# Side-chain changes in a minibinder against an HD domain-containing protein

The target was an HD domain-containing protein from Gammaproteobacteria.

Target sequence: MSSNKLLIKSLDLASKYHAQQKRKSDESPYINHLIEVAVLLTDIAEIDENDELCAAILHDILEDTDITRGEIYKTCGNRVLELVEALTDDKSLSLEERREETLKMLPSKSISVKRIKLADLCSNACTIPSGWSPERKVDYFFWLDQVADICAISSLSLYNEYLKRRAEYFSK

Starting binder sequence: NPEIDRLYRQVGRYTRLYRDLTNLRMANGGLAARYRRLQRRVRRKAHRAYRQTWKLAAEEAAAR

Co-folded model of the target and the binder:
Amino acid sequence: MSSNKLLIKSLDLASKYHAQQKRKSDESPYINHLIEVAVLLTDIAEIDENDELCAAILHDILEDTDITRGEIYKTCGNRVLELVEALTDDKSLSLEERREETLKMLPSKSISVKRIKLADLCSNACTIPSGWSPERKVDYFFWLDQVADICAISSLSLYNEYLKRRAEYFSK
Amino acid sequence: NPEIDRLYRQVGRYTRLYRDLTNLRMANGGLAARYRRLQRRVRRKAHRAYRQTWKLAAEEAAAR
């Protein structure tokens, strides 16, 4: 599949499966987050590898939707599926258990997974719901810091962008 | 603001320490409970530093 066709197919999947999903922060369409993650990879991390970009666009599709692994494989191939699987939490675990599993497993995951995760953090850092308590917000930022610290080796430019956005959030 | 900068550096040190304790827990199963107790203490210190940072940032924004 040509590089442009693969990217277009991943956008088609994300737009269909996330069609009714909104971002918690401002109720905008969820695909805006997914596109932003891909933009951060291209513009800040200077990534042009299509499988990683497709995985970024699809990174929540197994976690948040009823798409099958077979459909991802058929549309995007095995590498995209493997990256998306590595980015998908086990929903049978509690939030605290998922976080512990992430801290244990993320250090051994690929550089591509770490870069996507870091771009995801950048997109999330300025979109935390205003209605959360201060305690919930600082707990969440400390969690983001833990993930960013593990992933920093994958892109210093994305890591610095995360720190910048974190600081901007608290200055609002 | 130098105090806000200092607090962000402090949060960074707590973040790294928390990660080091995770690694120690994984490497030392017999000491895992002790390292987890230390991690909870480090998390509480990080939370206090964040709350102080937010308070100062809000005060600075209100003064403008």

Every complex described here was modelled, and every binding outcome is a prediction from those models rather than a measurement.

## Trial 1: Y18S+R51T

With Y18S+R51T, predicted binding was far weaker than for the starting design, which remained the baseline. Tyr18, in the binder's first helix, had rested against target Leu103, Phe142 and Gln146, whereas Arg51, in the second, only grazed target Val138. The variant could not be placed reliably. Loss of the aromatic ring was the likelier cause, although the two changes were not separated.

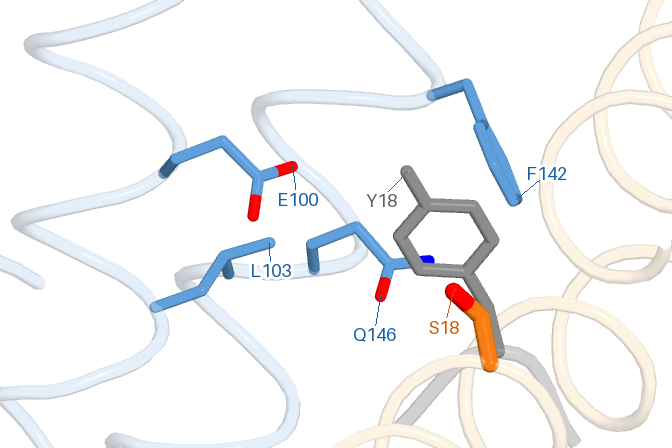
Y18S overlaid on the baseline pose near Leu103, Phe142 and Gln146, with the old side chain gray, the new one orange and target residues blue. Throughout, dashed lines are the polar contacts of just the one model drawn; the text counts only contacts that most of the models share.

## Trial 2: R25E+A61T

Computed binding went down sharply with R25E+A61T, and the pair was dropped. Binder Arg25, in the first helix, had formed a salt bridge with target Glu100, while Ala61, late in the second, scarcely reached target Ser171. No dependable complex emerged. Setting one carboxylate opposite another plausibly turned attraction into repulsion, though A61T may have contributed.

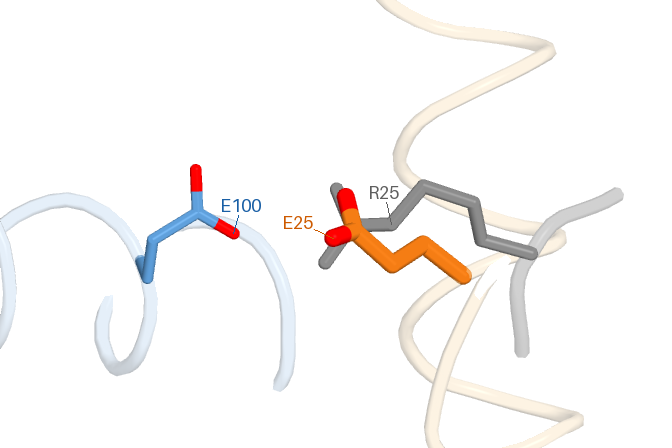
R25E superimposed on the baseline pose beside target Glu100.

## Trial 3: Y8F+H47K

Y8F+H47K was predicted to boost binding and became the baseline. In the binder's first helix, Phe8 kept the tyrosine's contact with target Arg166 and also reached Ala167 and Phe170. In the second, Lys47 retained the histidine's packing against target Val138 and Asp139, gave up Phe142, and formed a salt bridge with Glu135. Either the added nonpolar contact or the new charge pair could have helped.

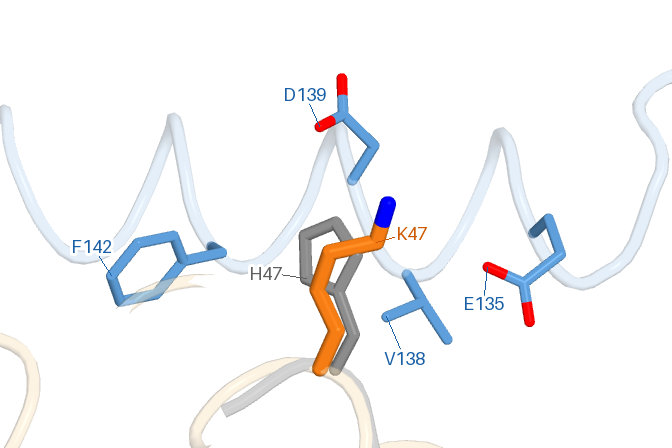
H47K among target Glu135, Val138, Asp139 and Phe142.

## Trial 4: M26Q

The modelled interface deteriorated with M26Q, so methionine stayed. Binder Met26, near the end of the first helix, had lain against target Lys104, which glutamine hardly touched. Binder Tyr18 also lost target Leu103, and binder Tyr50 lost target Phe142. A polar amide was probably a poorer partner for the hydrocarbon stem of the lysine.

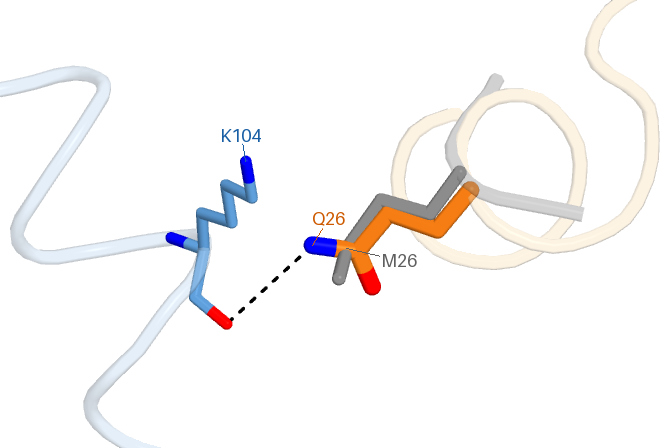
M26Q next to target Lys104.

## Trial 5: T22F

Predicted binding was stronger with T22F, which was carried forward. Thr22, in the binder's first helix, had only brushed target Leu103, but phenylalanine spread across Glu100, Leu103 and Lys104. The ring apparently suited a surface made of leucine and the aliphatic portions of charged side chains.

Elsewhere, binder Thr15 gained a backbone hydrogen bond to target Gln146, and binder Arg19 and Trp54 picked up target Ile150 and Val138, respectively. Binder Tyr18, Met26 and Tyr50 each gave up some packing.

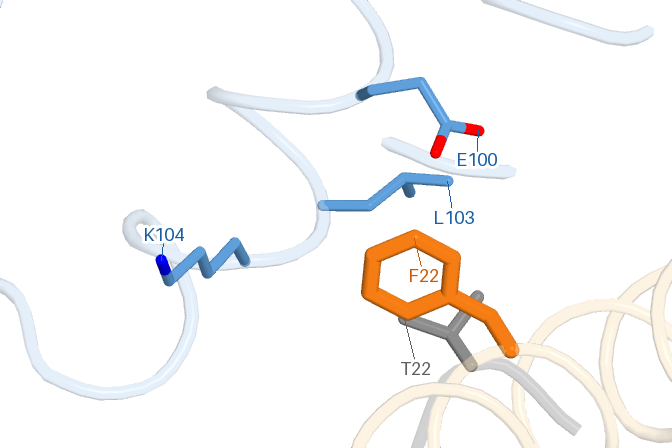
T22F facing target Glu100, Leu103 and Lys104.

## Trial 6: Y18L+A57M

Y18L+A57M was far inferior by the score and was set aside. Binder Tyr18 had contacted target Phe142 and Gln146, while Ala57, in the second helix, lay just within reach of target Phe170. The variant had no trustworthy binding geometry. Leucine may have been a poor substitute for a flat ring, but crowding by the larger methionine could not be excluded.

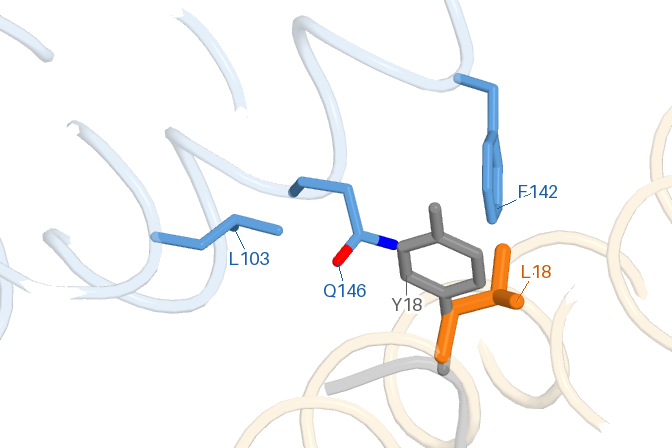
Y18L laid over the baseline pose near target Leu103, Phe142 and Gln146.

## Trial 7: F22W

F22W was predicted to diminish binding, and the binder kept Phe22. Tryptophan covered the same target residues, Glu100, Leu103 and Lys104, but the backbone hydrogen bond between binder Thr15 and target Gln146 disappeared. The bulkier indole found no new partner and may have nudged the first helix out of its best fit.

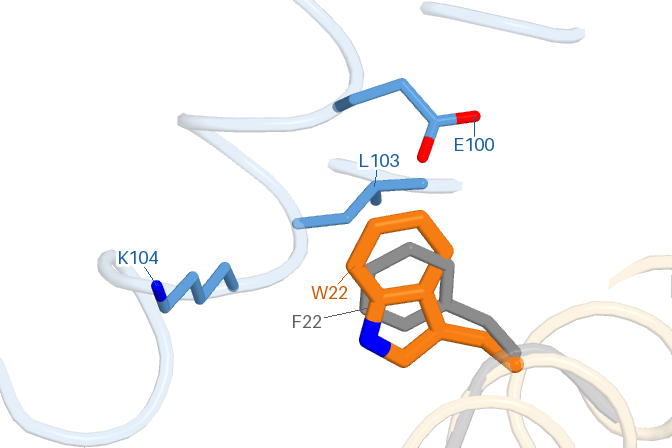
F22W against target Glu100, Leu103 and Lys104.

## Trial 8: F8Y

The reversal F8Y left computed binding about level, and the baseline stood. Binder Tyr8 touched target Arg166 without the phenylalanine's reach to Ala167 and Phe170, while binder Trp54 gained target Pro134. Either ring therefore served in this background, hinting, without proving, that H47K had mattered more in trial 3.

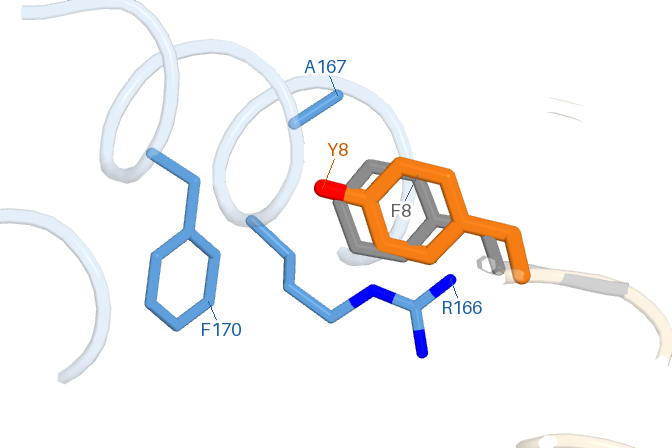
F8Y alongside target Arg166, Ala167 and Phe170.

## Trial 9: R19P+K47Y

Predicted binding became much weaker with R19P+K47Y, and neither change was kept. Binder Arg19 had paired with target Asp149 and leaned on Ile150, and binder Lys47 had paired with target Glu135. The variant's placement was too uncertain to assign contacts. Proline lacks the backbone amide hydrogen that a helix uses, so it may have distorted the first helix besides removing a salt bridge.

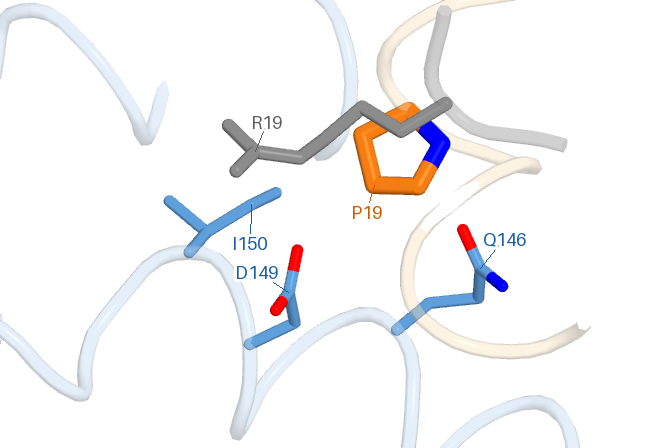
R19P mapped onto the baseline pose by target Gln146, Asp149 and Ile150.

## Trial 10: T53I

Computed binding went up with T53I, which joined the baseline. Both threonine and isoleucine at this position in the binder's second helix lay against target Phe170, so the contacts alone did not explain the gain. Replacing a hydroxyl with hydrocarbon plausibly gave the aromatic ring a more compatible neighbour.

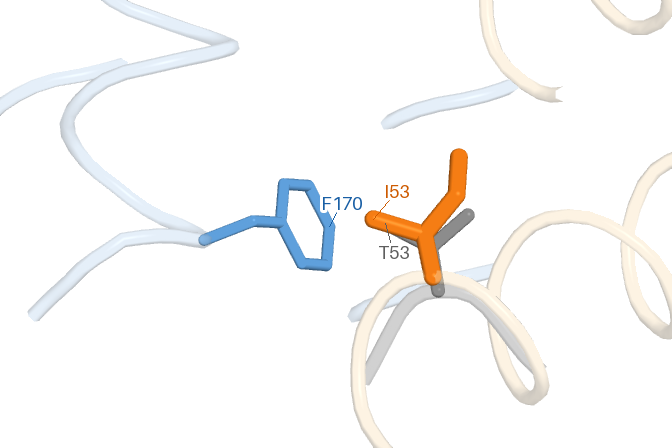
T53I beside target Phe170.

## Trial 11: W54M

W54M was about equal by the score and was not adopted. Trp54, in the binder's second helix, had spanned target Pro134, Lys137, Val138, Tyr169 and Phe170. Methionine retained only Pro134 and Phe170, and binder Tyr50 lost its packing against target Arg166. The indole's broad footprint seemed dispensable when a flexible hydrophobic side chain took its place.

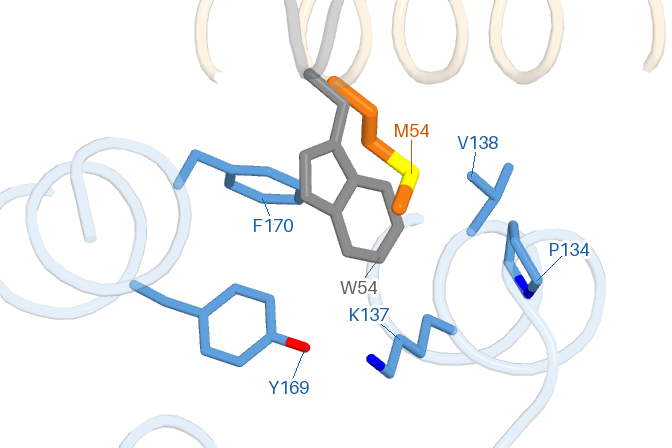
W54M with target Pro134, Lys137, Val138, Tyr169 and Phe170.

## Trial 12: K47F+Y50V

The modelled interface deteriorated severely with K47F+Y50V, and the baseline was retained. Tyr50, in the binder's second helix, had nestled among target Val138, Phe141, Phe142, Arg166 and Phe170, hydrogen bonding to Asp145 and Arg166. Valine reached only Val138 and Phe170. Binder Phe47 gained target Phe142 but forfeited the lysine's salt bridges to Glu135 and Asp139, and binder Arg51 lost its own to Glu135. The missing tyrosine looked the likelier cause, but this trial did not isolate it.

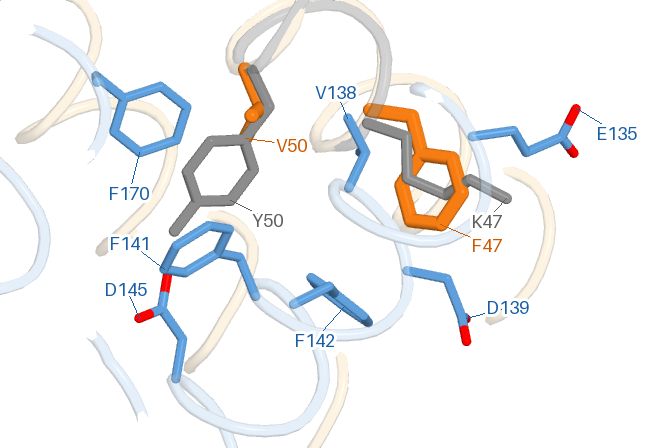
K47F+Y50V amid target Glu135, Val138, Asp139, Phe141, Phe142, Asp145 and Phe170.

## Trial 13: K47Y

K47Y alone made little difference to predicted binding, so lysine remained. Tyrosine traded the salt bridges with target Glu135 and Asp139 for a hydrogen bond to Asp139 and packing against Phe142. Binder Arg43 and Arg51 also lost bridges to that acidic patch. This tolerance pointed to R19P as the main liability in trial 9.

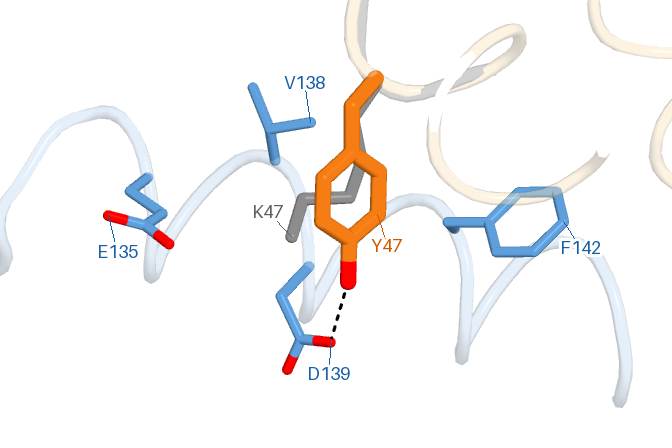
K47Y near target Glu135, Val138, Asp139 and Phe142.

## Trial 14: T15K+F22V

T15K+F22V was predicted to diminish binding greatly and was discarded. In the binder's first helix, Thr15 had fitted against target Asp145, Gln146 and Asp149. Lysine reached Phe142 and formed a salt bridge with Asp149, but the backbone hydrogen bond to Gln146 vanished, as did binder Arg19's bridge to Asp149.

Binder Val22 held target Glu100 but not Leu103 or Lys104, which binder Tyr18 and Met26, respectively, now touched. Both the lost ring and competition for the aspartate may have counted.

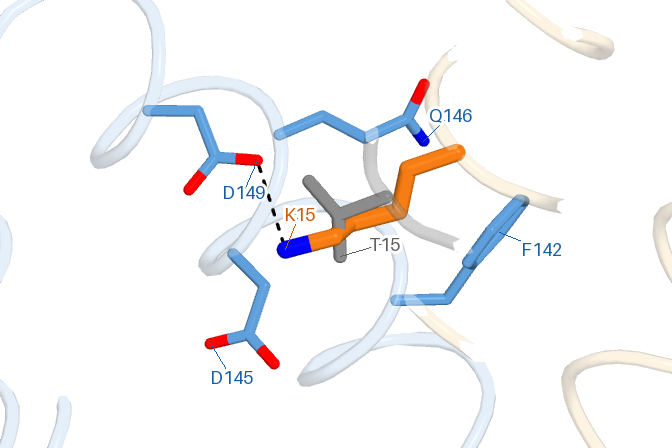
T15K opposite target Phe142, Asp145, Gln146 and Asp149.

## Trial 15: R43L

Computed binding held roughly steady with R43L, which was not carried forward. Arg43, in the binder's second helix, had formed salt bridges with target Glu96 and Asp139 but sat close to the positively charged Arg99. Leucine preserved only the packing against target Phe142, which binder Tyr14 now also contacted. Lost attraction and relieved repulsion may have cancelled.

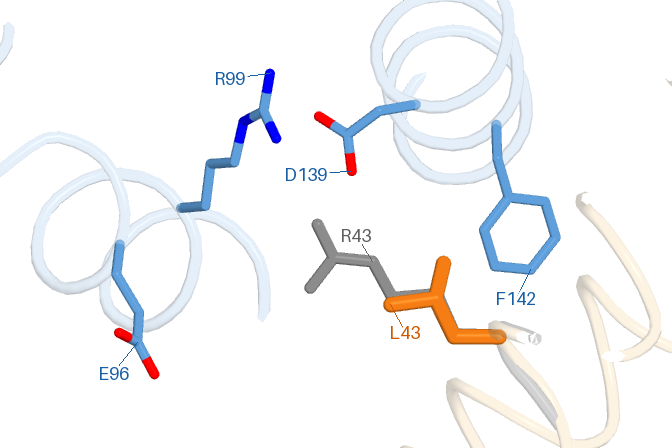
R43L among target Glu96, Arg99, Asp139 and Phe142.

## Trial 16: Y50A

By the score, Y50A was greatly inferior, and the tyrosine stayed. Alanine still touched target Val138 and Phe170, but lost the packing against Phe141, Phe142 and Arg166 and the hydrogen bonds to Asp145 and Arg166. This single change showed how heavily the prediction depended on binder Tyr50, probably because its ring filled an aromatic hollow while its hydroxyl reached polar partners.

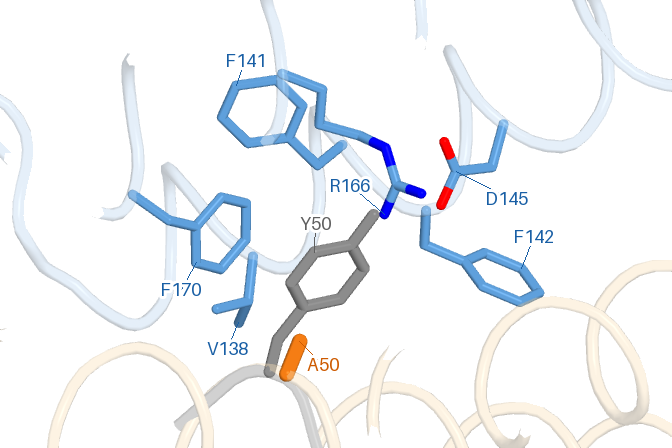
Y50A surrounded by target Val138, Phe141, Phe142, Asp145, Arg166 and Phe170.

## Trial 17: R51D

With R51D, predicted binding was essentially unchanged, and the baseline stood. Binder Arg51 had formed a salt bridge with target Glu135, whereas aspartate merely skimmed Val138. Binder Lys47 also lost its packing against target Asp139. Tolerance of a charge reversal suggested that this bridge was peripheral, and further implicated Y18S in trial 1.

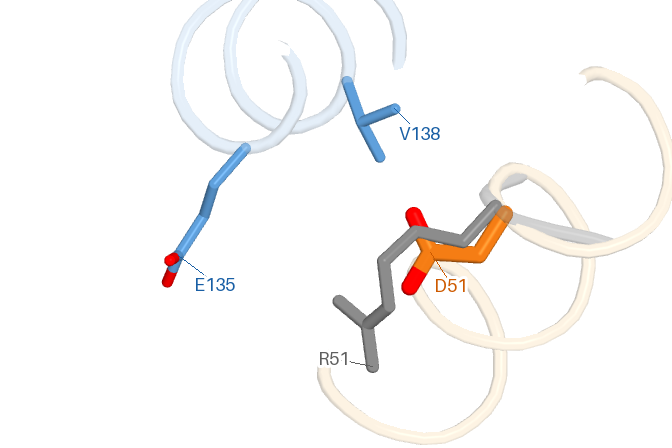
R51D close to target Glu135 and Val138.

## Trial 18: D5A+K47L

D5A+K47L was comparable to the baseline by the score and was not kept. Binder position 5, early in the first helix, had no persistent target contact as either residue. Binder Leu47 lost the salt bridges to target Glu135 and Asp139 but lay against Val138, Asp139 and Phe142, again suggesting that a positive charge there was optional.

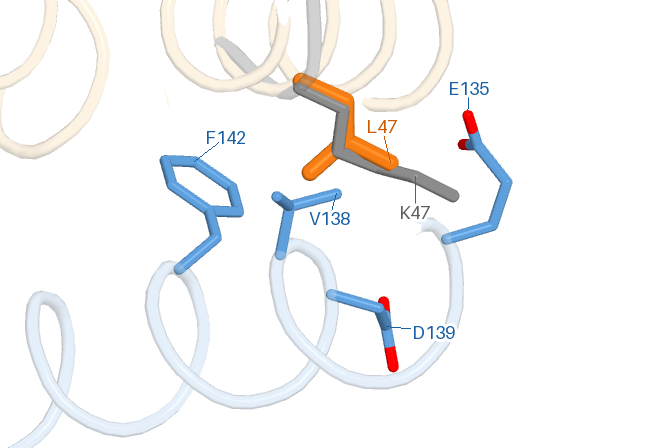
K47L facing target Glu135, Val138, Asp139 and Phe142.

## Trial 19: N23R+K47S

Computed binding scarcely moved with N23R+K47S, leaving the baseline in place. Neither asparagine nor arginine at binder position 23, in the first helix, engaged the target steadily. Serine surrendered the lysine's salt bridges and only grazed target Val138. Binder Thr15, Arg19 and Phe22 also shed some interactions, although Arg19 gained packing against target Asp149. The contacts did not explain why these losses cost so little.

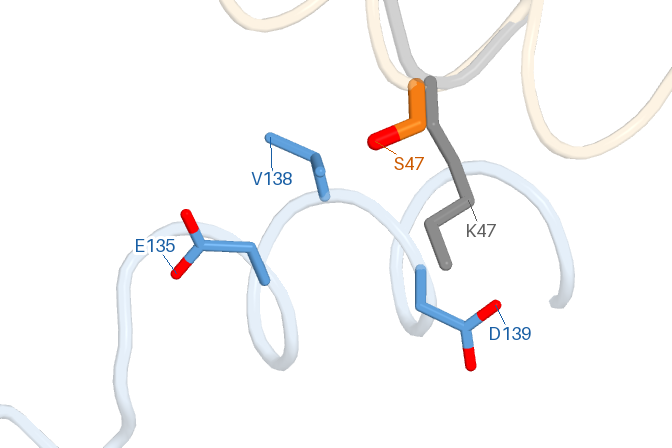
K47S beside target Glu135, Val138 and Asp139.

## The resulting design and the target's preferences

The best design carried Y8F+T22F+H47K+T53I. Its predicted binding was far stronger than that of the starting design, and its interface was modelled with confidence.

Final binder sequence: NPEIDRLFRQVGRYTRLYRDLFNLRMANGGLAARYRRLQRRVRRKAKRAYRQIWKLAAEEAAAR

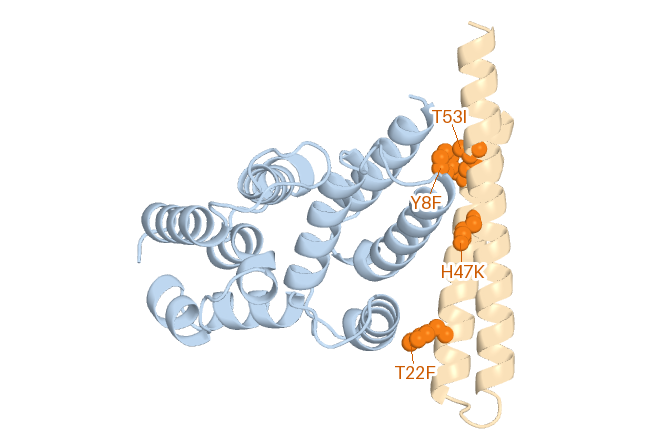
The whole final complex, with the target pale blue, the binder pale orange and side chains that differ from the start as orange spheres.

The predictions favored aromatic anchors on both binder helices. The clearest was Tyr50, which combined packing around target Phe141, Phe142 and Phe170 with hydrogen bonds to Asp145 and Arg166. At binder position 22, facing target Leu103 and Lys104, phenylalanine outperformed both threonine and tryptophan. Nonpolar side chains were also preferred at binder positions 53 (isoleucine over threonine) and 26 (methionine over glutamine, compared before Phe22 was present).

Paired changes suggested, less directly, keeping the binder's aromatic Tyr18 against target Phe142, its small Thr15 beside target Gln146, and its positive Arg19 and Arg25 opposite target Asp149 and Glu100. Binder positions 8, 43, 47, 51 and 54 accepted alternatives, and the second helix's salt bridges appeared largely replaceable.

The predictions argued against shrinking binder Tyr50 or enlarging Phe22, and probably also against removing the ring at position 18, putting proline in the first helix, or placing an acid opposite target Glu100.